Shaping a minibinder for a Marsarchaeota tRNA intron endonuclease

The target is a protein from Candidatus Marsarchaeota that contains a tRNA intron endonuclease catalytic domain, and the sequence used here may be just one domain of it. Enzymes of this family cut introns out of precursor tRNAs.

The site lies near the target's N-terminus. A helical stretch presents L5, F8, W9, I11, Y12 and Y15, a largely hydrophobic and aromatic surface, with M1 at one end and the more polar T19, D20 and K24 toward the other.

Target sequence: MSSTLKDFWSIYSIYADLTDQGKKVAYDDELGCILQIKGEKRGYVPLSYDRPLTLKALVEKAKKLEELGWIAVLAIVDEHGTVTYYSVNTRPPSLELLN

The starting design is an 87-residue minibinder that meets this surface with its first two helices.

Starting sequence: NPFPERLPRLSNEQAEILLEEIARRVRELFRRLREAESDRERRRILRRIRRLRNLADAIIESPPGPAPIESDEELFALVDRLLRAAQ

Every structure and outcome here is computed, and none comes from a binding experiment. Each trial mutates the working design, meaning the best one so far, and is compared with it.

Trial 1 is R27L, and the design ranks lower. R27, on the binder's first helix, lies against the target's F8, but with leucine there the model cannot place the binder with confidence. Arginine's long stem may cover the ring while its charged tip stays in water, which a shorter, branched leucine cannot copy. The mutation is dropped.

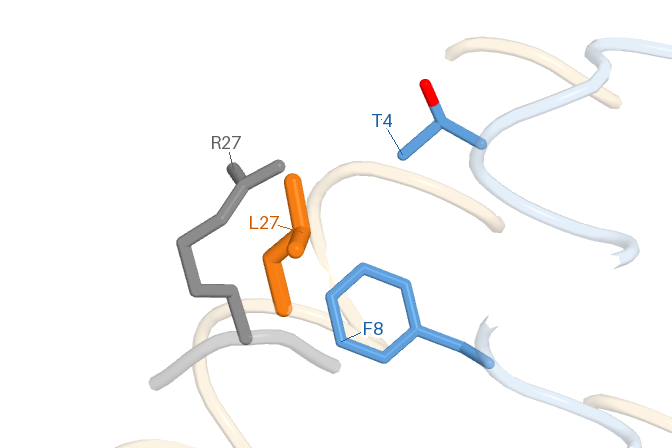
R27L beside the target's T4 and F8, with the old side chain in gray, the new one in orange and target residues in blue. In every panel, a dashed line is a polar contact in that particular model; the description keeps to bonds found in a majority of the models.

Trial 2 combines R27Y and L33Y, and the result is far less likely to bind, by the model. These first-helix positions originally touch the target's F8 and Y15, respectively, and the double mutant has no reliable docking position. Either bulky ring could be responsible, and this trial cannot separate them. Neither is kept.

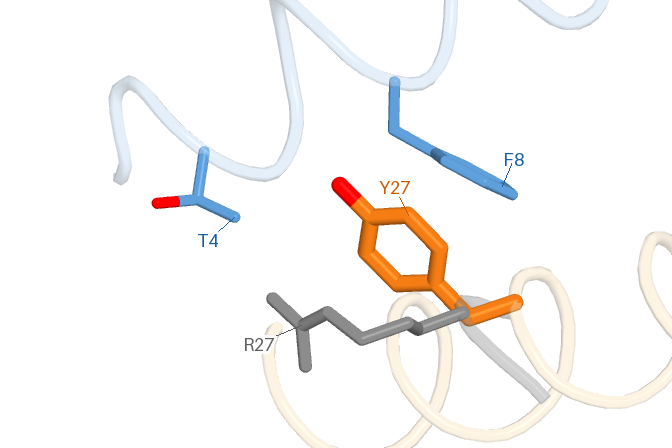
R27Y with the target's T4 and F8.

Trial 3 pairs L19F with I49M, and the modelled interface improves. On the first helix, position 19 trades contact with the target's L5 for contact with M1. On the second, methionine rests against the target's Y12, as isoleucine did. The binder's I22 also gains contact with the target's L5 and W9, and its R42 is no longer close to the target's similarly charged K24. Credit cannot be divided from this trial alone, and both mutations enter the working design.

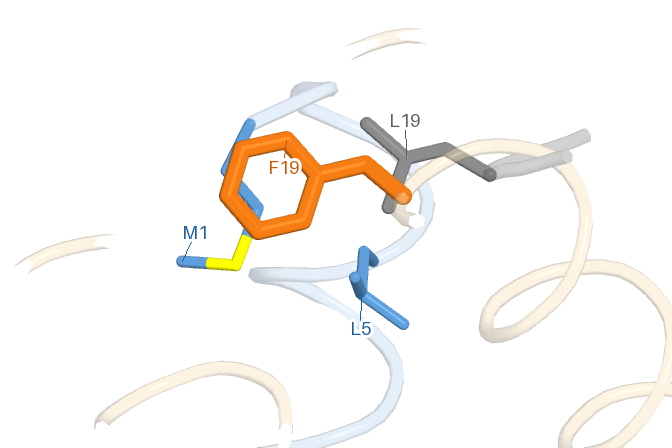
L19F with the target's M1 and L5.

In trial 4, P4S ranks higher. Position 4 sits in a binder loop and makes no lasting contact with the target as either proline or serine. The binder's R42 even returns to the neighborhood of the target's K24, so the contacts do not explain the gain. S4 is carried forward.

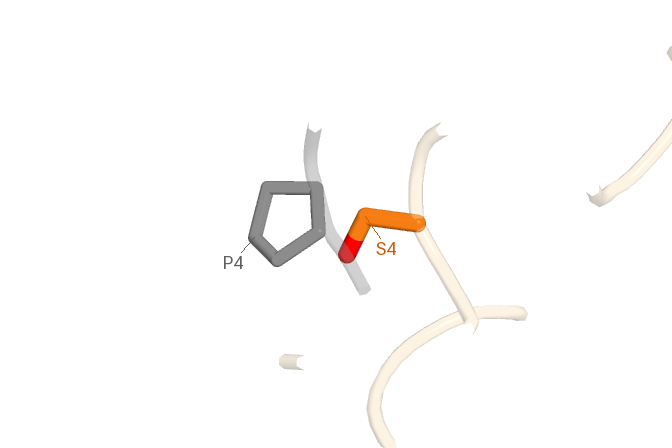
P4S, with no target residue near enough to draw.

Trial 5 makes L33Q, which is expected to hurt. Glutamine keeps leucine's contact with the target's Y15 and adds the target's A26. Elsewhere, the binder's E16 reaches the target's M1 and its F30 reaches the target's Y27. More contact is evidently not always better, perhaps because a polar amide is a poorer partner for the Y15 ring than leucine. L33 stays.

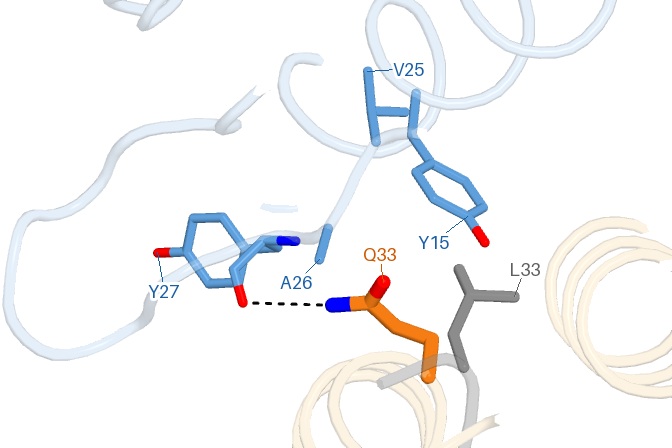
L33Q among the target's Y15, V25, A26 and Y27.

With A23F in trial 6, the modelled interaction gets much weaker. In the working design, this first-helix alanine touches the target's F8. Phenylalanine spreads across T4, L5 and F8, while the binder's I22 loses the target's W9. A large ring probably acts as a wedge where the helices need to lie close, and alanine is retained.

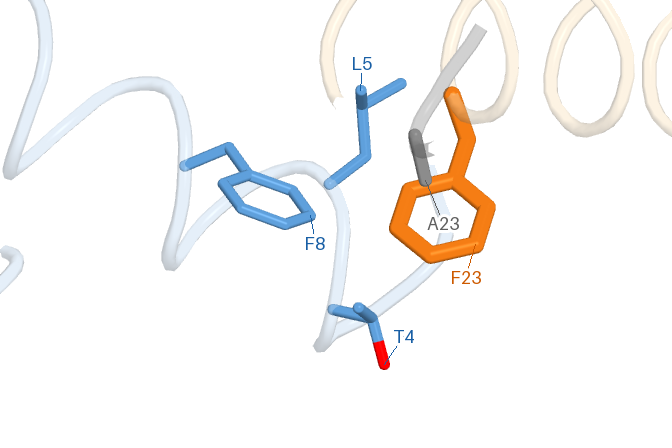
A23F against the target's T4, L5 and F8.

Trial 7, R50W, ranks lower. The arginine on the second helix only grazes the target's Y12, and tryptophan does no more. The contacts offer no clear cause, though exposing a large hydrophobic ring without burying it is plausibly a poor exchange for a soluble arginine. The working design keeps R50.

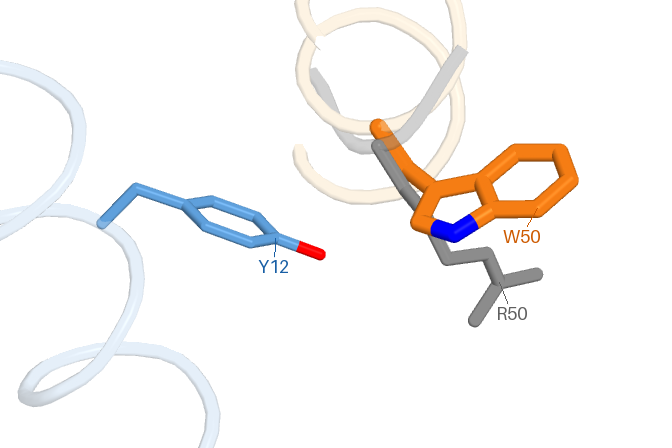
R50W near the target's Y12.

Trial 8 introduces M49V, and the modelled interface deteriorates. Valine still touches the target's Y12, but the binder's nearby L46 loses the target's T19. Methionine's length and flexibility may let the second helix settle along the target in a way that short, branched valine does not. M49 remains.

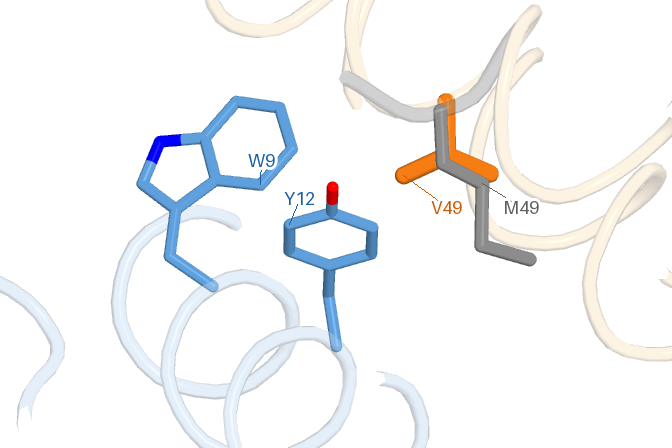
M49V with the target's W9 and Y12.

Trial 9 is F19L, a return to the starting residue, and it ranks far lower. By now the binder's F19 touches both M1 and L5 of the target. Leucine holds only L5, and the binder's I22 again lacks its contact with W9. Because position 19 changes alone, this supports a real contribution from phenylalanine in trial 3, though it does not tell us what I49M added. F19 stays.

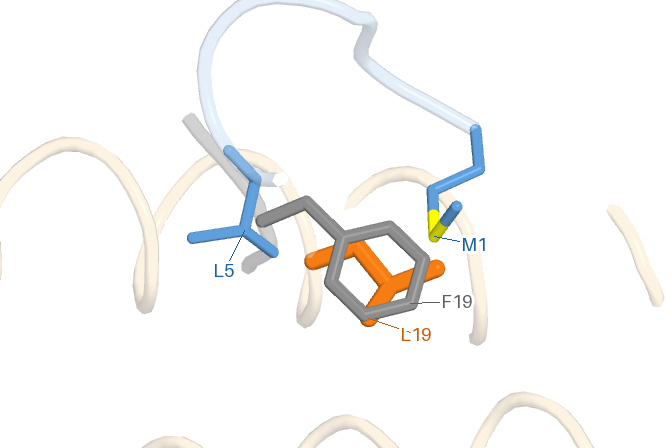
F19L beside the target's M1 and L5.

In trial 10, I22S leaves the design much less likely to bind, by the model. Isoleucine on the first helix sits against the target's L5 and W9, whereas the serine variant has no dependable binding arrangement. A small polar side chain presumably leaves a gap between those hydrophobic residues. The mutation is discarded.

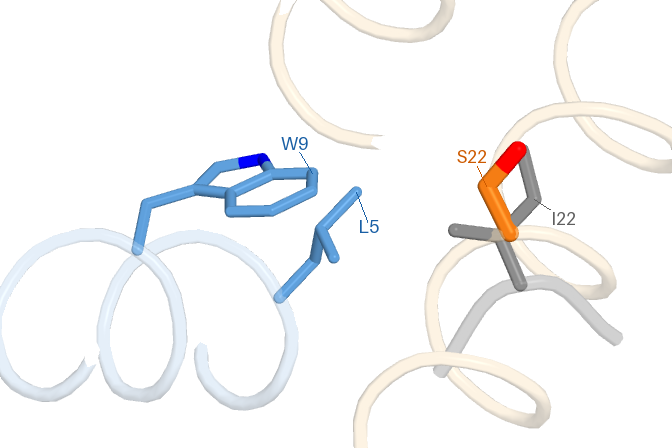
I22S with the target's L5 and W9.

Trial 11 tries F19I, and the modelled interaction weakens sharply. Isoleucine loses the target's M1 and just brushes L5. The binder's V26 picks up L5 and its R42 moves away from the target's K24, but these shifts do not compensate. Since leucine also falls short, position 19 seems to need the reach or flat face of a ring as well as hydrophobicity. Phenylalanine is kept.

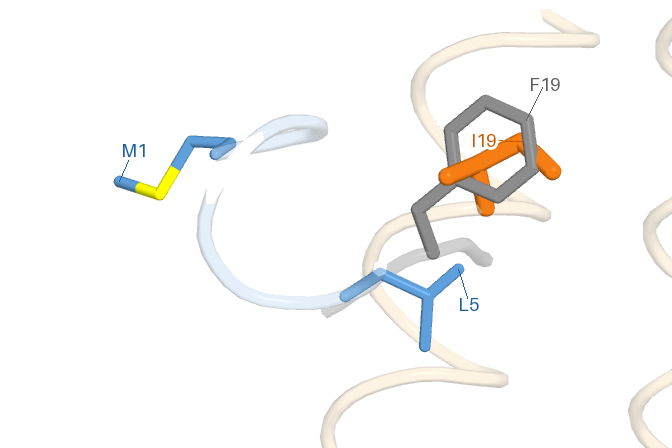
F19I next to the target's M1 and L5.

Trial 12 brings I60E, which is expected to help. Isoleucine on the second helix rests against the target's M1. Glutamate preserves that contact and adds a hydrogen bond to the M1 backbone. The end of a chain offers exposed polar groups, so a side chain that can both pack and accept a hydrogen bond may suit it better. E60 joins the working design.

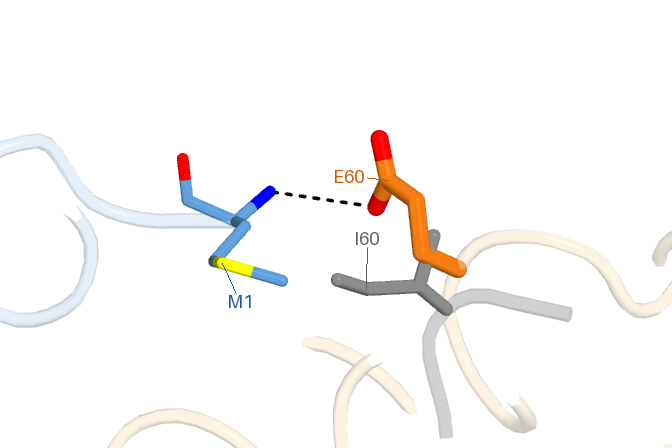
I60E at the target's M1.

Trial 13 makes L33Y on its own, and the design ranks far lower. Leucine's contact with the target's Y15 gives way to an uncertain placement of the binder. This mutation could therefore account for the loss in trial 2, although R27Y remains untested alone. Taken with the glutamine result, it suggests that position 33 prefers a nonpolar side chain of moderate size. L33 is retained.

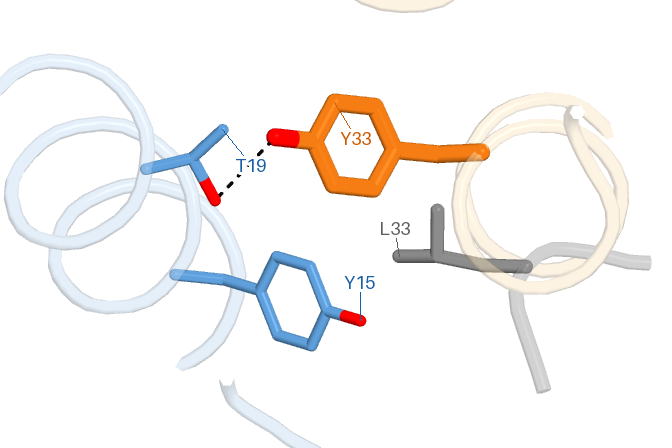
L33Y with the target's Y15 and T19.

R53V, in trial 14, is expected to hurt badly. From the second helix, arginine lies along the target's W9 and Y12 and hydrogen bonds to S13. With valine, the model finds no convincing complex. Arginine probably does two jobs, covering aromatic rings and reaching a polar partner, and valine has neither the length nor the hydrogen-bonding groups to replace it. R53 stays.

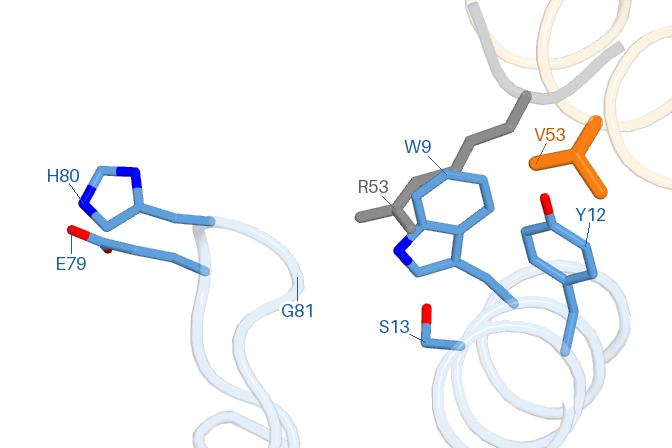
R53V with the target's W9, Y12 and S13, and E79, H80 and G81 nearby.

With A56V in trial 15, the modelled interface deteriorates. This second-helix alanine makes only glancing contact with the target's M1, L5 and W9. Valine presses more fully against them, but the binder's I22 loses both L5 and W9. The added bulk appears to displace a more useful neighbor, and the mutation is set aside.

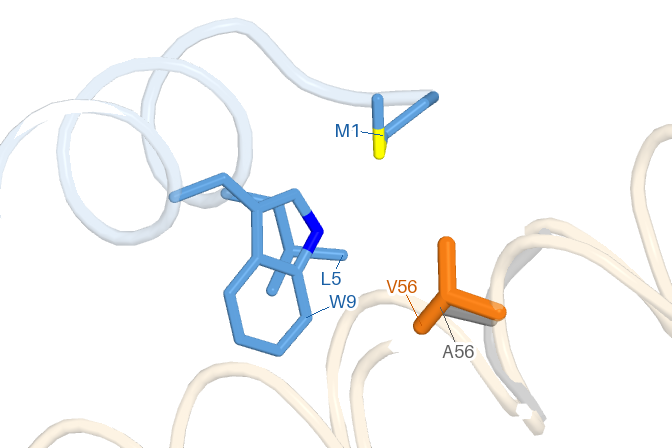
A56V among the target's M1, L5 and W9.

Trial 16 is A56S, and the design is more likely to bind, by the model. Where alanine skimmed the target's M1, L5 and W9, serine sits against W9 and hydrogen bonds to it. Tryptophan's ring NH is a natural partner for a hydroxyl, and serine is probably small enough to avoid the crowding suggested by valine. S56 is carried forward.

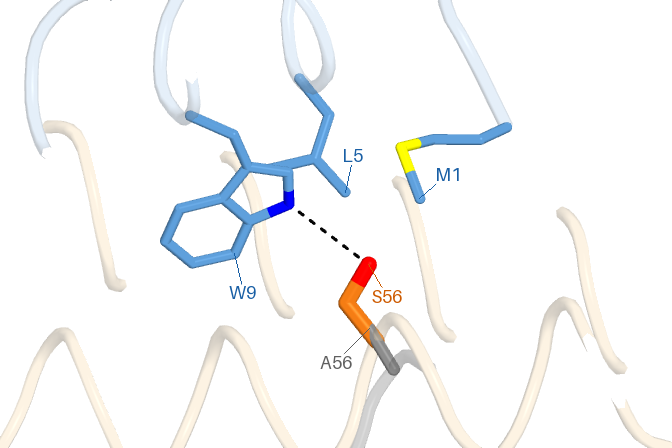
A56S among the target's M1, L5 and W9.

In trial 17, L78V ranks about the same. Position 78 is on the binder's third helix, and neither side chain has a persistent contact with the target, which fits the neutral result. The working design keeps leucine.

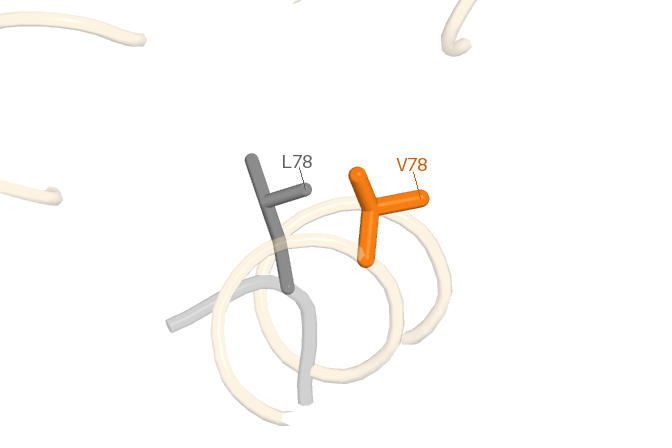
L78V, with no target residue within drawing range.

Trial 18 makes M49K, and the modelled interaction becomes far weaker. Methionine lies against the target's Y12, while the lysine variant cannot be docked with confidence. Lysine is also long and flexible, so its charge is the likely difficulty in this hydrophobic setting. With the valine result, this suggests a need for both reach and nonpolar character. M49 is kept.

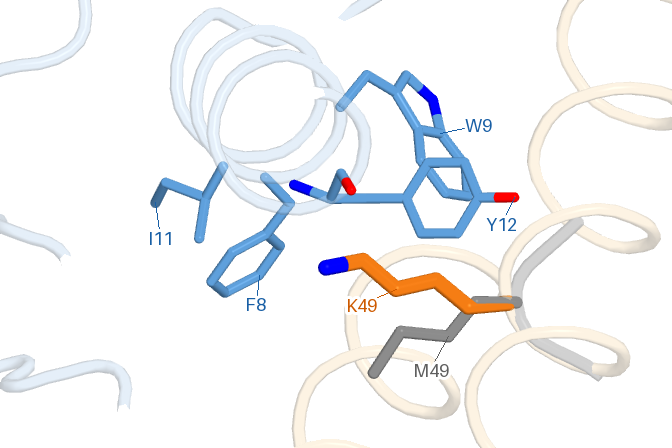
M49K, laid onto the earlier design's pose, with the target's F8, W9, I11 and Y12.

The best design overall is the one from trial 16, carrying P4S, L19F, I49M, A56S and I60E. It ranks far above the start, and its interface is predicted with confidence. In this model the hydrogen bond to the target's M1 backbone comes from the binder's E16, and E60 is not among the contacts, so the explanation for trial 12 remains tentative.

Final sequence: NPFSERLPRLSNEQAEILFEEIARRVRELFRRLREAESDRERRRILRRMRRLRNLSDAIEESPPGPAPIESDEELFALVDRLLRAAQ

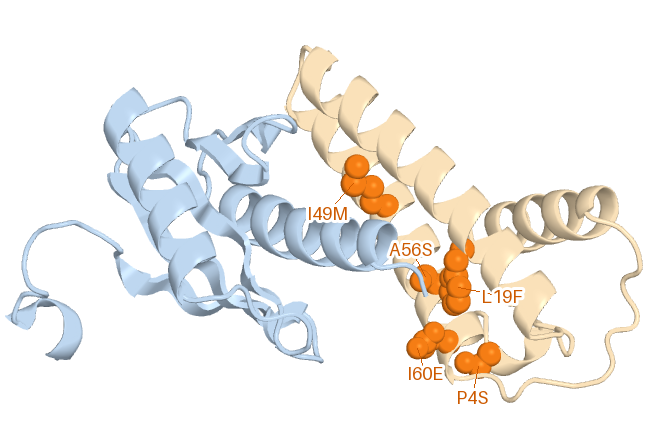
The whole final complex, with the target in pale blue, the binder in pale orange and side chains that differ from the start as orange spheres.

For this target, the predictions favor close hydrophobic packing along the helix from L5 to Y15. On the binder, that means phenylalanine at 19 for the target's M1 and L5, isoleucine at 22 for L5 and W9, a small residue at 23, leucine at 33 for Y15 and methionine at 49 for Y12. The binder's V26, F30, L46 and L52 complete this surface, though no trial varies them.

The predictions also favor well-placed polar side chains on the binder: arginine at 27 over the target's F8, arginine at 53 for W9 and S13, serine at 56 for W9 and, less clearly explained, glutamate at 60. At the edge, the binder's D39 and R43 form modelled salt bridges with the target's K24 and D20, also untested by mutation.

What the predictions disfavor is extra bulk at binder positions 23, 33, 50 and 56, shorter side chains at 19, 22, 27, 49 and 53, and polar or charged replacements at 22, 33 and 49. Added contacts deserve particular caution when they cost the binder's I22 its place against the target's W9.